A tryptophan in the target's loops sat at the heart of this binding site, flanked by other aromatic rings and, farther along, by asparagines and glutamates. The target was a bacterial pentapeptide repeat-containing protein, and the binder was a nanobody.

Target: MFNYFIGLTFLITTSPACAAIYQWFDGDDNGSLWLSNSIVEPYSDLSSEILWWANLENANLHHTNLMFTNLTFANLENANLSSSDLSNANLFNANLENADLAFTNFTGADLQFSDLENANMFYADFTDTNLSNIQNWETSYWLAARYTENTIFPNGMDPTVLGMIELTVPTPGILCMASFSLLLHRRRR

Starting nanobody: QVQLVESGGGSVQAGGSLRLSCAASGTTSSIKFLGWFRQAPGKEREGVAALRRSGGVTYYADSVKGRFTVSLDNAKNTVYLQMNSLKPEDTALYYCAARARVTTSSGRRIWLNYWGQGTQVTVSA

This is the structural model for those sequences.
Amino acid sequence: MFNYFIGLTFLITTSPACAAIYQWFDGDDNGSLWLSNSIVEPYSDLSSEILWWANLENANLHHTNLMFTNLTFANLENANLSSSDLSNANLFNANLENADLAFTNFTGADLQFSDLENANMFYADFTDTNLSNIQNWETSYWLAARYTENTIFPNGMDPTVLGMIELTVPTPGILCMASFSLLLHRRRR
Amino acid sequence: QVQLVESGGGSVQAGGSLRLSCAASGTTSSIKFLGWFRQAPGKEREGVAALRRSGGVTYYADSVKGRFTVSLDNAKNTVYLQMNSLKPEDTALYYCAARARVTTSSGRRIWLNYWGQGTQVTVSA
């Protein structure tokens, strides 16, 4: 096939100057098959991808759709995930050391046992998120992060002391109905 | 620096059981996580089961929950996968995996993944 279209077809999925994506290493040099050398970049759509044990260290995933993505045991150390959508993602035992998670949506996500050392969660949304057994949360920044009564915290973590904001059901009234109506109108598009 | 050797694969009829073993050698003290992946013909590699070495916390893919059990014998540096109630859909090449936290010569701490060569599991109807 000539250039596929497609010539554009070599649709270059890499930006060498902008993306520092580490491929999986065969650290014992035994030739085992693995691997994604997936090129990740801002504003991309990786929703529902299965990225168990992926090496995304230093990845720039700003404004990325990661809804329902399986990142179990993934290495996201130093990754920029700011303003990304990780709702319903699985981050069980993920390494998020030094990650930028500002403004990130974690609604319904599973972060059990993940390592958040020095991570920035400024204004992140932890609505209904499972944070049980997260590691090193004392070293990370939680100011203005949101949570609900369904958010599960590890022992010893007090969200109010950390400056987190509880999202509660609005007082019954017209404002609630108006917002709901706007959401219904958007869905028709 | 870590080597992983799988064994225990084979052919079995649906409903049967197999137990996979993976012996780790080399600088095994650096290993923090151990687990199993599989790759069926024409499919991408997927995670099956994993455990955190410290504390023994386990995790399973939804497709195998209740049927598969991962366990670790620390004295032997061997991780096991007990596979019960096998289905034809479980037919795949099964890989042992280890994830280690190592310090480079420059003092930087990094994560390294190690993989075995794989052991074939075939489940006939």
């Amino acid at each position: 096939m000539f250039n596929y279209f497609i010539g554009l077809t070599f649709l270059i999925t890499t930006s060498p100057a902008c993306a520092a994506i580490y491929q999986w290493f065969d650290g014992d040099d035994n030739g085992s098959l693995w691997l994604s050398n997936s090129i990740v970049e801002p504003y991309s759509d990786l929703s529902s991808e299965i990225l168990w044990w992926a090496n995304l260290e230093n990845a720039n995933l700003h404004h990325t759709n990661l809804m329902f993505t399986n990142l179990t045991f993934a290495n996201l150390e130093n990754a920029n995930l700011s303003s990304s959508d990780l709702s319903n993602a699985n981050l069980f035992n993920a390494n998020l050391e030094n990650a930028d998670l500002a403004f990130t949506n974690f609604t319904g996500a599973d972060l059990q046992f993940s390592d958040l050392e020095n991570a920035n969660m400024f204004y992140a949304d932890f609505t209904d998120t499972n944070l049980s057994n997260i590691q090193n949360w004392e070293t990370s920044y939680w100011l203005a992060a949101r949570y609900t009564e369904n958010t599960i915290f590890p022992n010893g973590m007090d969200p109010t002391v950390l400056g987190m904001i509880e999202l509660t059901v609005p007082t019954p009234g017209i404002l609630c109905m108006a917002s709901f109506s706007l959401l219904l109108h958007r869905r028709r598009r | 620096q870590v080597q992983l050797v799988e064994s225990g694969g084979g052919s079995v009829q649906a409903g049967g059981s197999l137990r996979l073993s993976c012996a780790a050698s080399g600088t095994t003290s650096s290993i923090k996580f151990l687990g199993w992946f599989r790759q069926a013909p024409g499919k991408e590699r997927e995670g099956v089961a994993a455990l955190r070495r410290s504390g023994g916390v386990t995790y399973y893919a939804d497709s195998v929950k209740g049927r598969f059990t991962v366990s670790l014998d620390n004295a032997k540096n061997t991780v096991y996968l007990q596979m019960n109630s096998l289905k034809p859909e479980d037919t795949a090449l099964y890989y042992c995996a280890a994830r280690a936290r190592v310090t480079t010569s420059s003092g930087r701490r990094i994560w390294l993944n190690y993989w075995g060569q794989g052991t074939q599991v075939t489940v006939s109807a």

Every structure and change in binding here came from computation, and none was measured. Numbering ran sequentially along each chain, without an antibody scheme.

At the start, the nanobody's F33, F37, A97 and R99 surrounded that tryptophan, the target's W53. CDR2 covered the target's F73, F92 and F113, while CDR3 reached its glutamates. Each mutant was built on the best design so far, the incumbent, and compared with it.

## Mutant 1

We began with L34F+N113D. In CDR1, L34 grazed the target's W53, and in CDR3, N113 hydrogen-bonded to its backbone. Predicted affinity improved, and this became the incumbent. F34 still only grazed W53, while D113 traded the hydrogen bond for packing against the target's W24. These contacts did not clearly explain the gain.

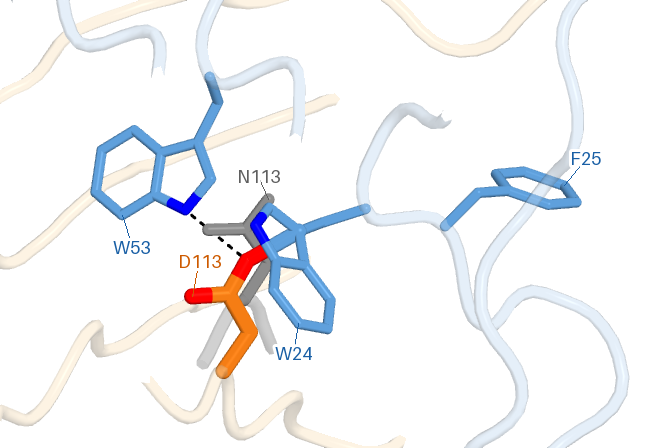
N113D beside target W24, F25 and W53, with the old side chain gray, the new one orange and target residues blue. Only one of the repeated predictions is pictured each time, with dashes for its possible hydrogen bonds; a bond that most other predictions lack is treated as absent in the text.

## Mutant 2

Next came G35R+A50I+R101K+D113E. G35 brushed the target's W53, A50 lay against F73, R101 formed salt bridges with E77 and E97, and D113 touched W24. In the model, this mutant seemed to bind far more weakly than the incumbent. No reliable pose emerged, perhaps because enlarging positions 35 and 50 crowded the interface.

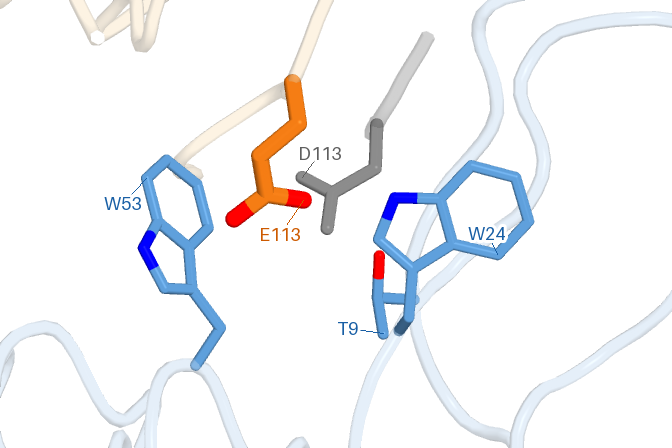
D113E near target T9, W24 and W53.

## Mutant 3

F33I+F34W+G35L+Y59S altered three CDR1 neighbors of the target's W53, with F33 also touching F73 and N93. In CDR2, Y59 lay against the target's W52, T72, F73 and F92 and hydrogen-bonded to N90. There was reason to expect much weaker binding. The model could not place the nanobody confidently. Losing the tyrosine's broad contact was one plausible cause.

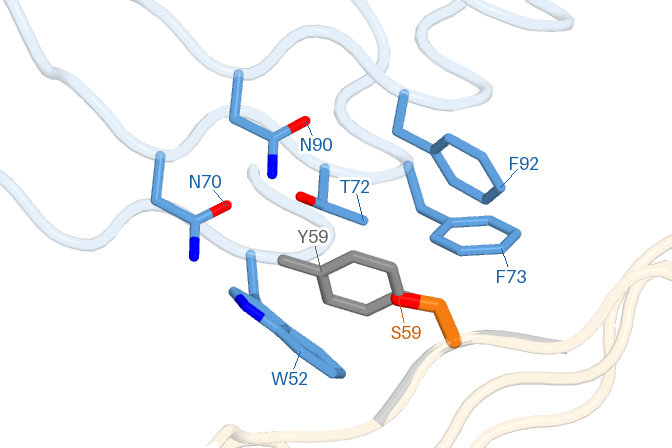
Y59S, laid onto the earlier pose, among target W52, T72, F73, N90 and F92.

## Mutant 4

In R52F+W111T, the CDR2 arginine had lightly touched the target's F73, N93, F113 and Q135, and the CDR3 tryptophan had rested on N75. The bottom line was poorer predicted binding. F52 made no lasting contact, T111 scarcely reached N75, and the nanobody's W115 left the target's W24. The thinner interface probably accounted for the loss.

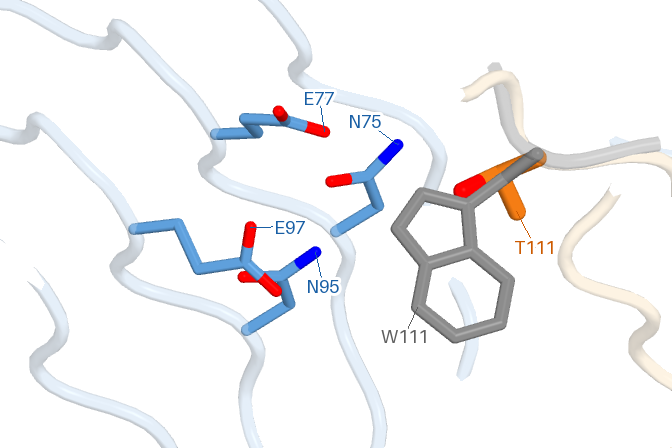
W111T near target N75, E77, N95 and E97.

## Mutant 5

V57L lengthened a CDR2 side chain that sat on the target's F92 and F113. Computed affinity was maintained, and the incumbent stayed. Leucine covered the same rings, suggesting that either aliphatic side chain suited them. New CDR3 and framework contacts with the target's E57, D28 and N30 brought no evident benefit.

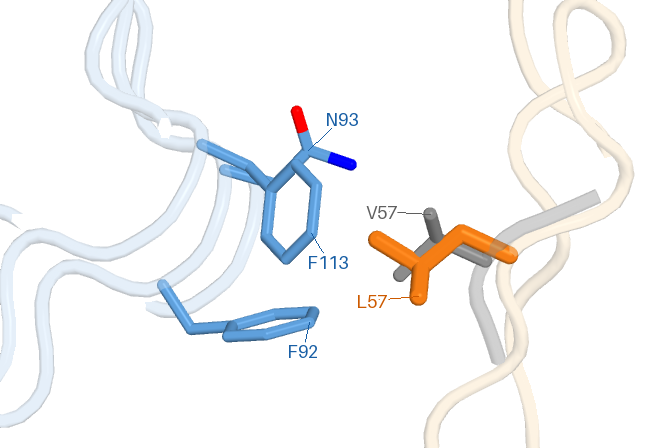
V57L beside target F92, N93 and F113.

## Mutant 6

Then came A50W+R99K+R101K+L112G. A50 touched the target's F73, R99 hydrogen-bonded to the backbone of W53 and F73, R101 paired with E77 and E97, and L112 had no stable partner. Modelled binding appeared far weaker than the incumbent's. No convincing complex formed. A tryptophan in an alanine's space was a likely culprit, though it was not tested alone.

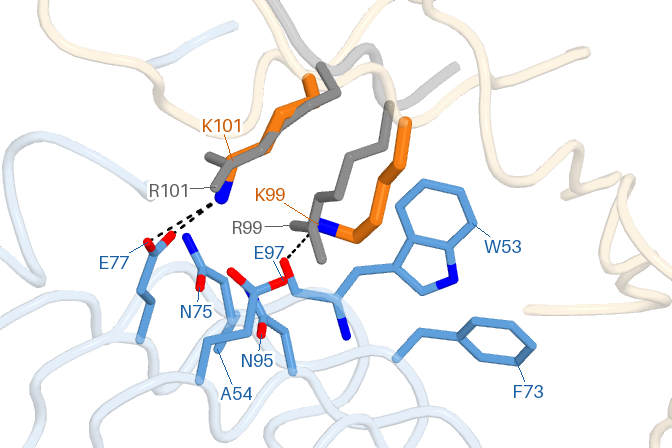
R99K and R101K near target W53, F73, E77 and E97.

## Mutant 7

R101K by itself replaced the arginine bridging the target's E77 and E97. We could expect binding to be neither stronger nor weaker, so arginine stayed. Lysine kept only the E97 salt bridge, while the nanobody's D113 and Y114 gained contacts around the target's G27 and D28. Either positive side chain apparently served here.

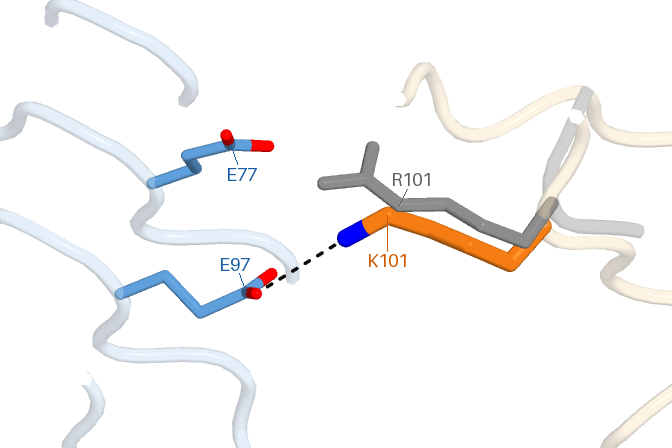
R101K with target E77 and E97.

## Mutant 8

Y59L+R99H+R101E+D113Y changed the tyrosine spanning the target's W52 and F92, the arginine on W53, the arginine at E77 and E97, and the aspartate on W24. The verdict was much poorer predicted binding. The pose could not be resolved. Glutamate facing glutamates would plausibly repel, but the other mutations also removed hydrogen-bonding groups.

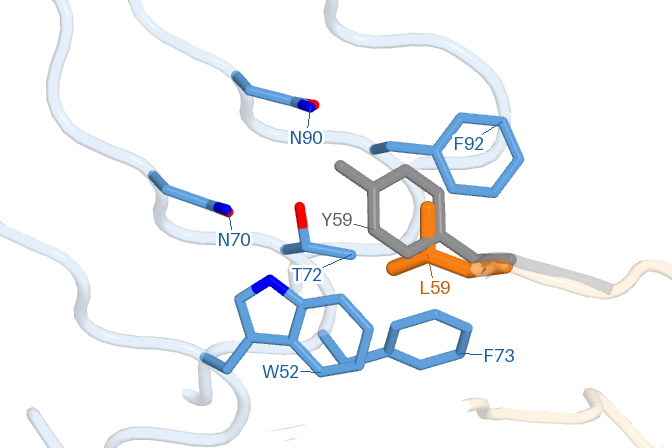
Y59L, laid onto the earlier pose, among target W52, T72, F73, N90 and F92.

## Mutant 9

In F33V+R52F+I110Y+W111Y, F33 had covered the target's W53, F73 and N93, R52 had skimmed that area, I110 had no regular contact, and W111 had touched N75. Predicted affinity worsened sharply. Without a trustworthy pose, the contacts offered no explanation.

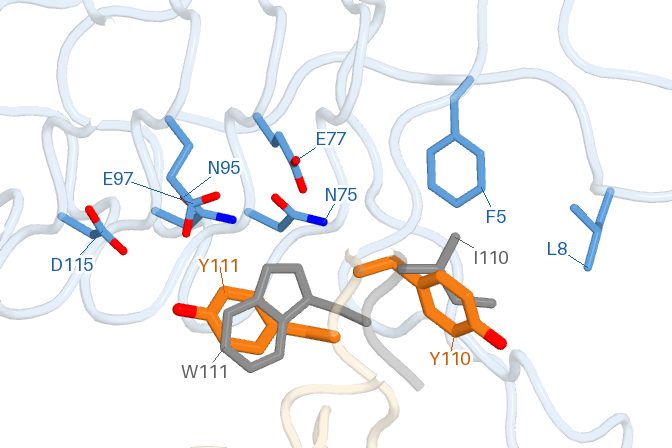
W111Y and I110Y near target N75, E77, N95 and E97.

## Mutant 10

F33S shrank the CDR1 residue lying against the target's W53, F73 and N93. The model suggested much stronger binding, and this became the incumbent. Serine still touched both rings and added a hydrogen bond to N93. Elsewhere, the nanobody's W111 gained contact with the target's E77, and R101 lost its bridge to E97. A small polar group probably suited the asparagine better than a bulky ring did.

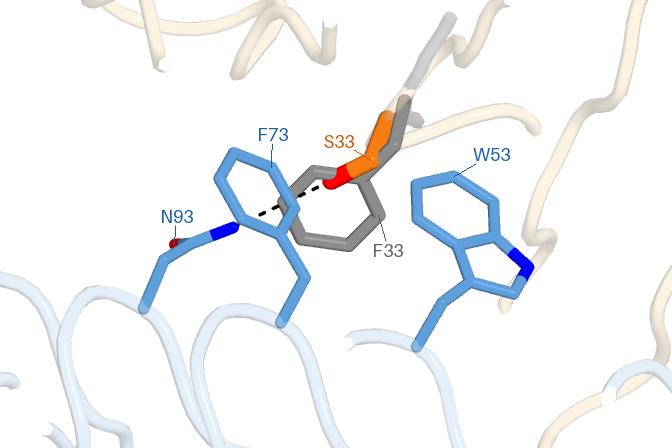
F33S among target W53, F73 and N93.

## Mutant 11

A50S+R52S+V57I+D113E came next. A50 touched the target's W53 and F73, and R52 now lay against F73, N93 and F113, hydrogen-bonding to N93. V57 covered F92 and F113, while D113 skimmed W24 and its neighbors. Much weaker binding was to be expected. The pose shifted, and S50 hydrogen-bonded to the target's W52 and W53, but S52 barely reached F73 and S33 left W53. I57 and E113 changed little. Losing the arginine's reach may have outweighed the new bonds.

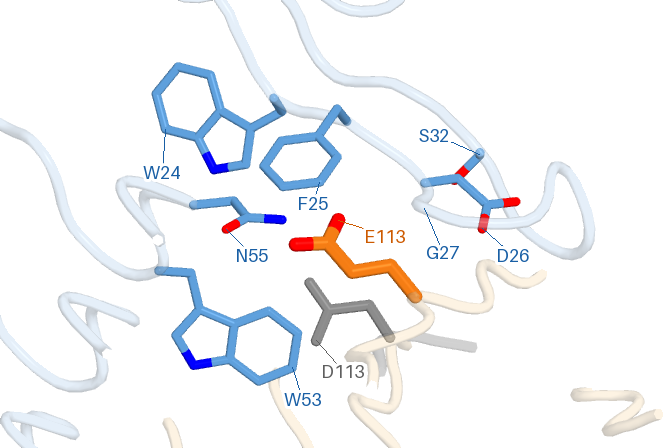
D113E near target W24, F25, D26, G27 and W53.

## Mutant 12

V57P+R101V replaced the valine on the target's F92 and F113 and the arginine paired with E77. The upshot was far poorer computed binding. In a shifted pose, P57 kept only F113 and V101 had no lasting partner. The nanobody's R108 and R109 found the target's E57 and E97, apparently without making up for the lost packing and charge.

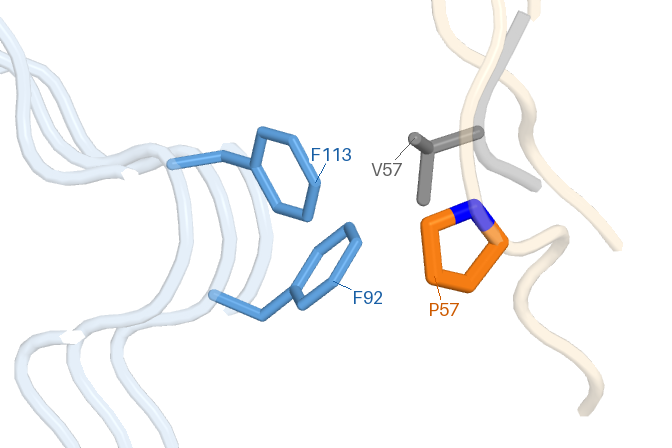
V57P beside target F92 and F113.

## Mutant 13

In S33D+R99K+A100Q+W111N, S33 had hydrogen-bonded to the target's N93, and R99 to the backbone of W53 and F73. A100 had no steady partner, and W111 had covered N75, E77, N95 and E97. Predicted affinity improved, giving a new incumbent.

The pose shifted. D33 preserved serine's contacts, K99 held W53 alone, and Q100 remained unengaged. N111 hydrogen-bonded to the target's E57 and E77, while the nanobody's R101 and R109 both gained bridges to E97. A better polar match to the acidic patch was a plausible reason, though no mutation was isolated.

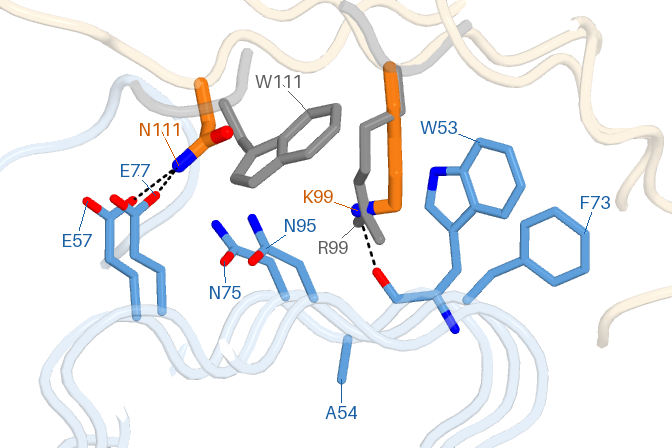
R99K and W111N near target W53, E57, F73 and E77.

## Mutant 14

K99L changed the CDR3 lysine that lay along the target's W53 and hydrogen-bonded to its backbone. In the model, this mutant seemed to bind far less strongly. No dependable pose remained. Leucine lacks the length, charge and hydrogen-bond donor shared by lysine and arginine, so hydrophobic packing alone was probably insufficient.

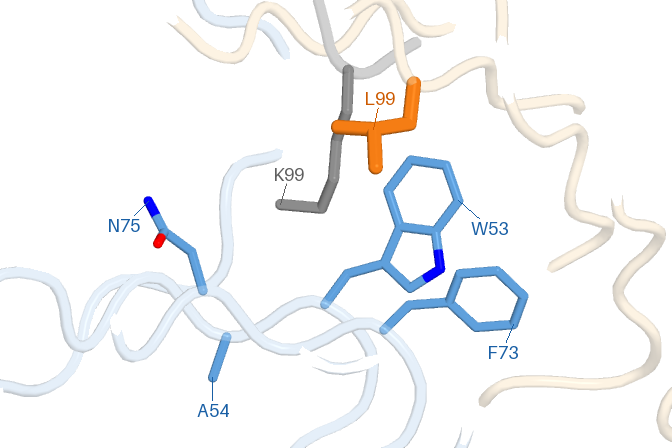
K99L near target W53, A54, F73 and N75.

## Mutant 15

A50Y+N111G changed the alanine against the target's F73 and the asparagine bonded to E57 and E77. There was reason to expect much weaker binding. The model settled on no clear arrangement. Tyrosine may have crowded the aromatic patch, and glycine could not supply the asparagine's side-chain hydrogen bonds.

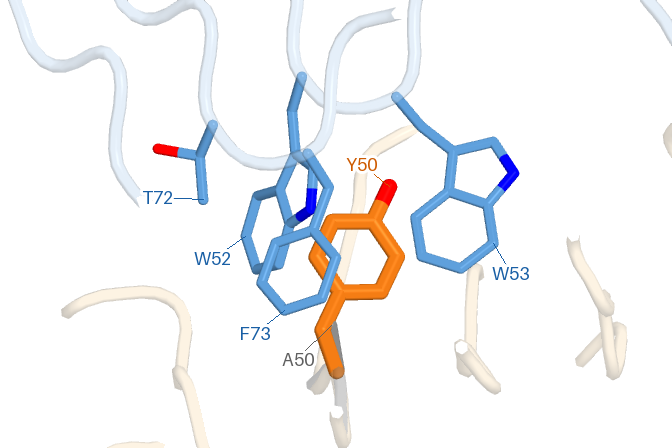
A50Y, laid onto the earlier pose, near target W52, W53, T72 and F73.

## Mutant 16

D33N+F34L+K99R+R101K altered three residues at the target's W53, one also bonded to N93, along with the arginine bridging E77 and E97. The bottom line was poorer predicted binding. All four positions kept their contacts, and R99 added a bond to the backbone of the target's F73. The pose shifted and the nanobody's W115 left W53, but the contacts explained little else.

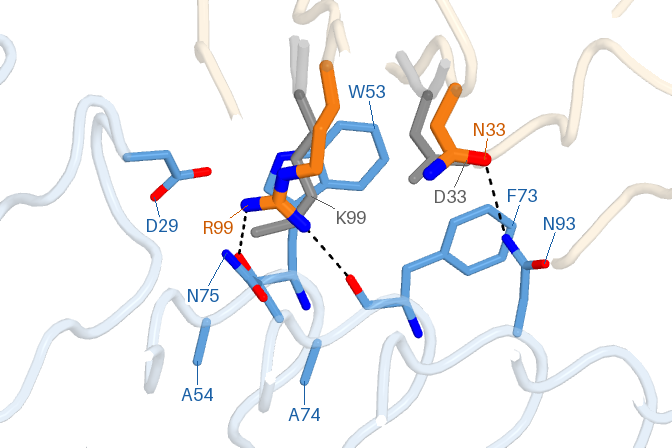
K99R and D33N near target W53, F73 and N93.

## Mutant 17

R52Y+D113A replaced the arginine that touched the target's F113 and bonded to N93, and the aspartate that grazed W53 and N55. Computed affinity worsened greatly. No credible pose was found. Since the arginine made the more substantial contacts, its loss was the likelier cause.

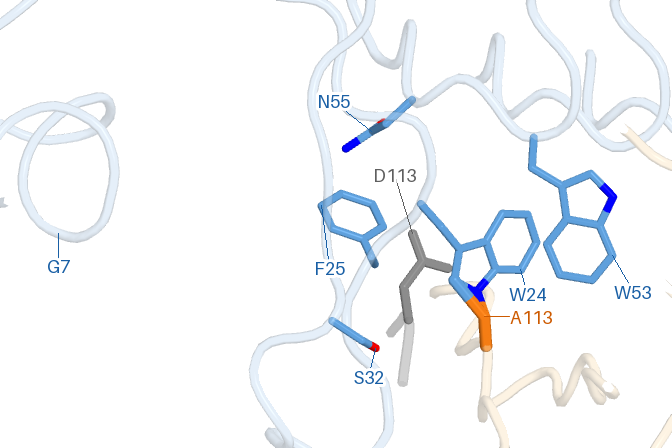
D113A near target W24, F25, W53 and N55.

## What the target wanted

The best design was mutant 13, carrying F33D+L34F+R99K+A100Q+W111N+N113D relative to the start. It had a confidently modelled interface and far stronger predicted binding.

Final nanobody: QVQLVESGGGSVQAGGSLRLSCAASGTTSSIKDFGWFRQAPGKEREGVAALRRSGGVTYYADSVKGRFTVSLDNAKNTVYLQMNSLKPEDTALYYCAAKQRVTTSSGRRINLDYWGQGTQVTVSA

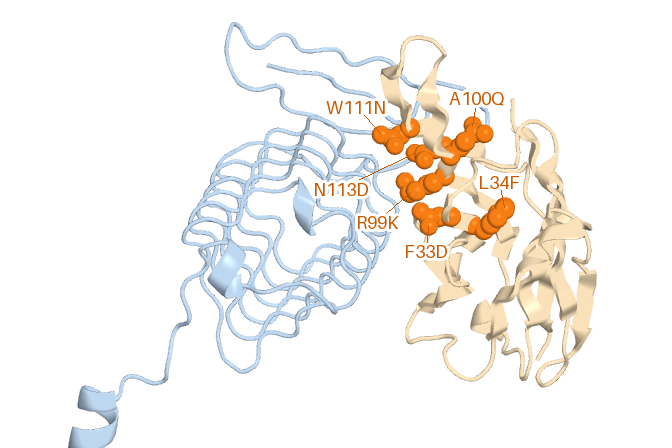
The final complex, with the target pale blue, the nanobody pale orange and side chains that differ from the start as orange spheres.

On the target's aromatic patch, the predictions favored keeping the nanobody's F37 against W52 and W53, Y59 across W52, F73 and F92, and valine or leucine at 57 over F92 and F113. For the target's N93, they favored a small polar residue at 33, supported by arginine at 52. Position 99 called for a long, positive hydrogen-bond donor reaching the backbone of the target's W53. The target's glutamates were best met by a positive charge at 101, with R109 and N111 alongside.

The clearest things to avoid were phenylalanine at 33 and leucine at 99. The predictions also disfavored bulk at 35 or 50, replacing R52 or Y59, and removing the positive charge at 101, although those changes were only ever tested in combinations.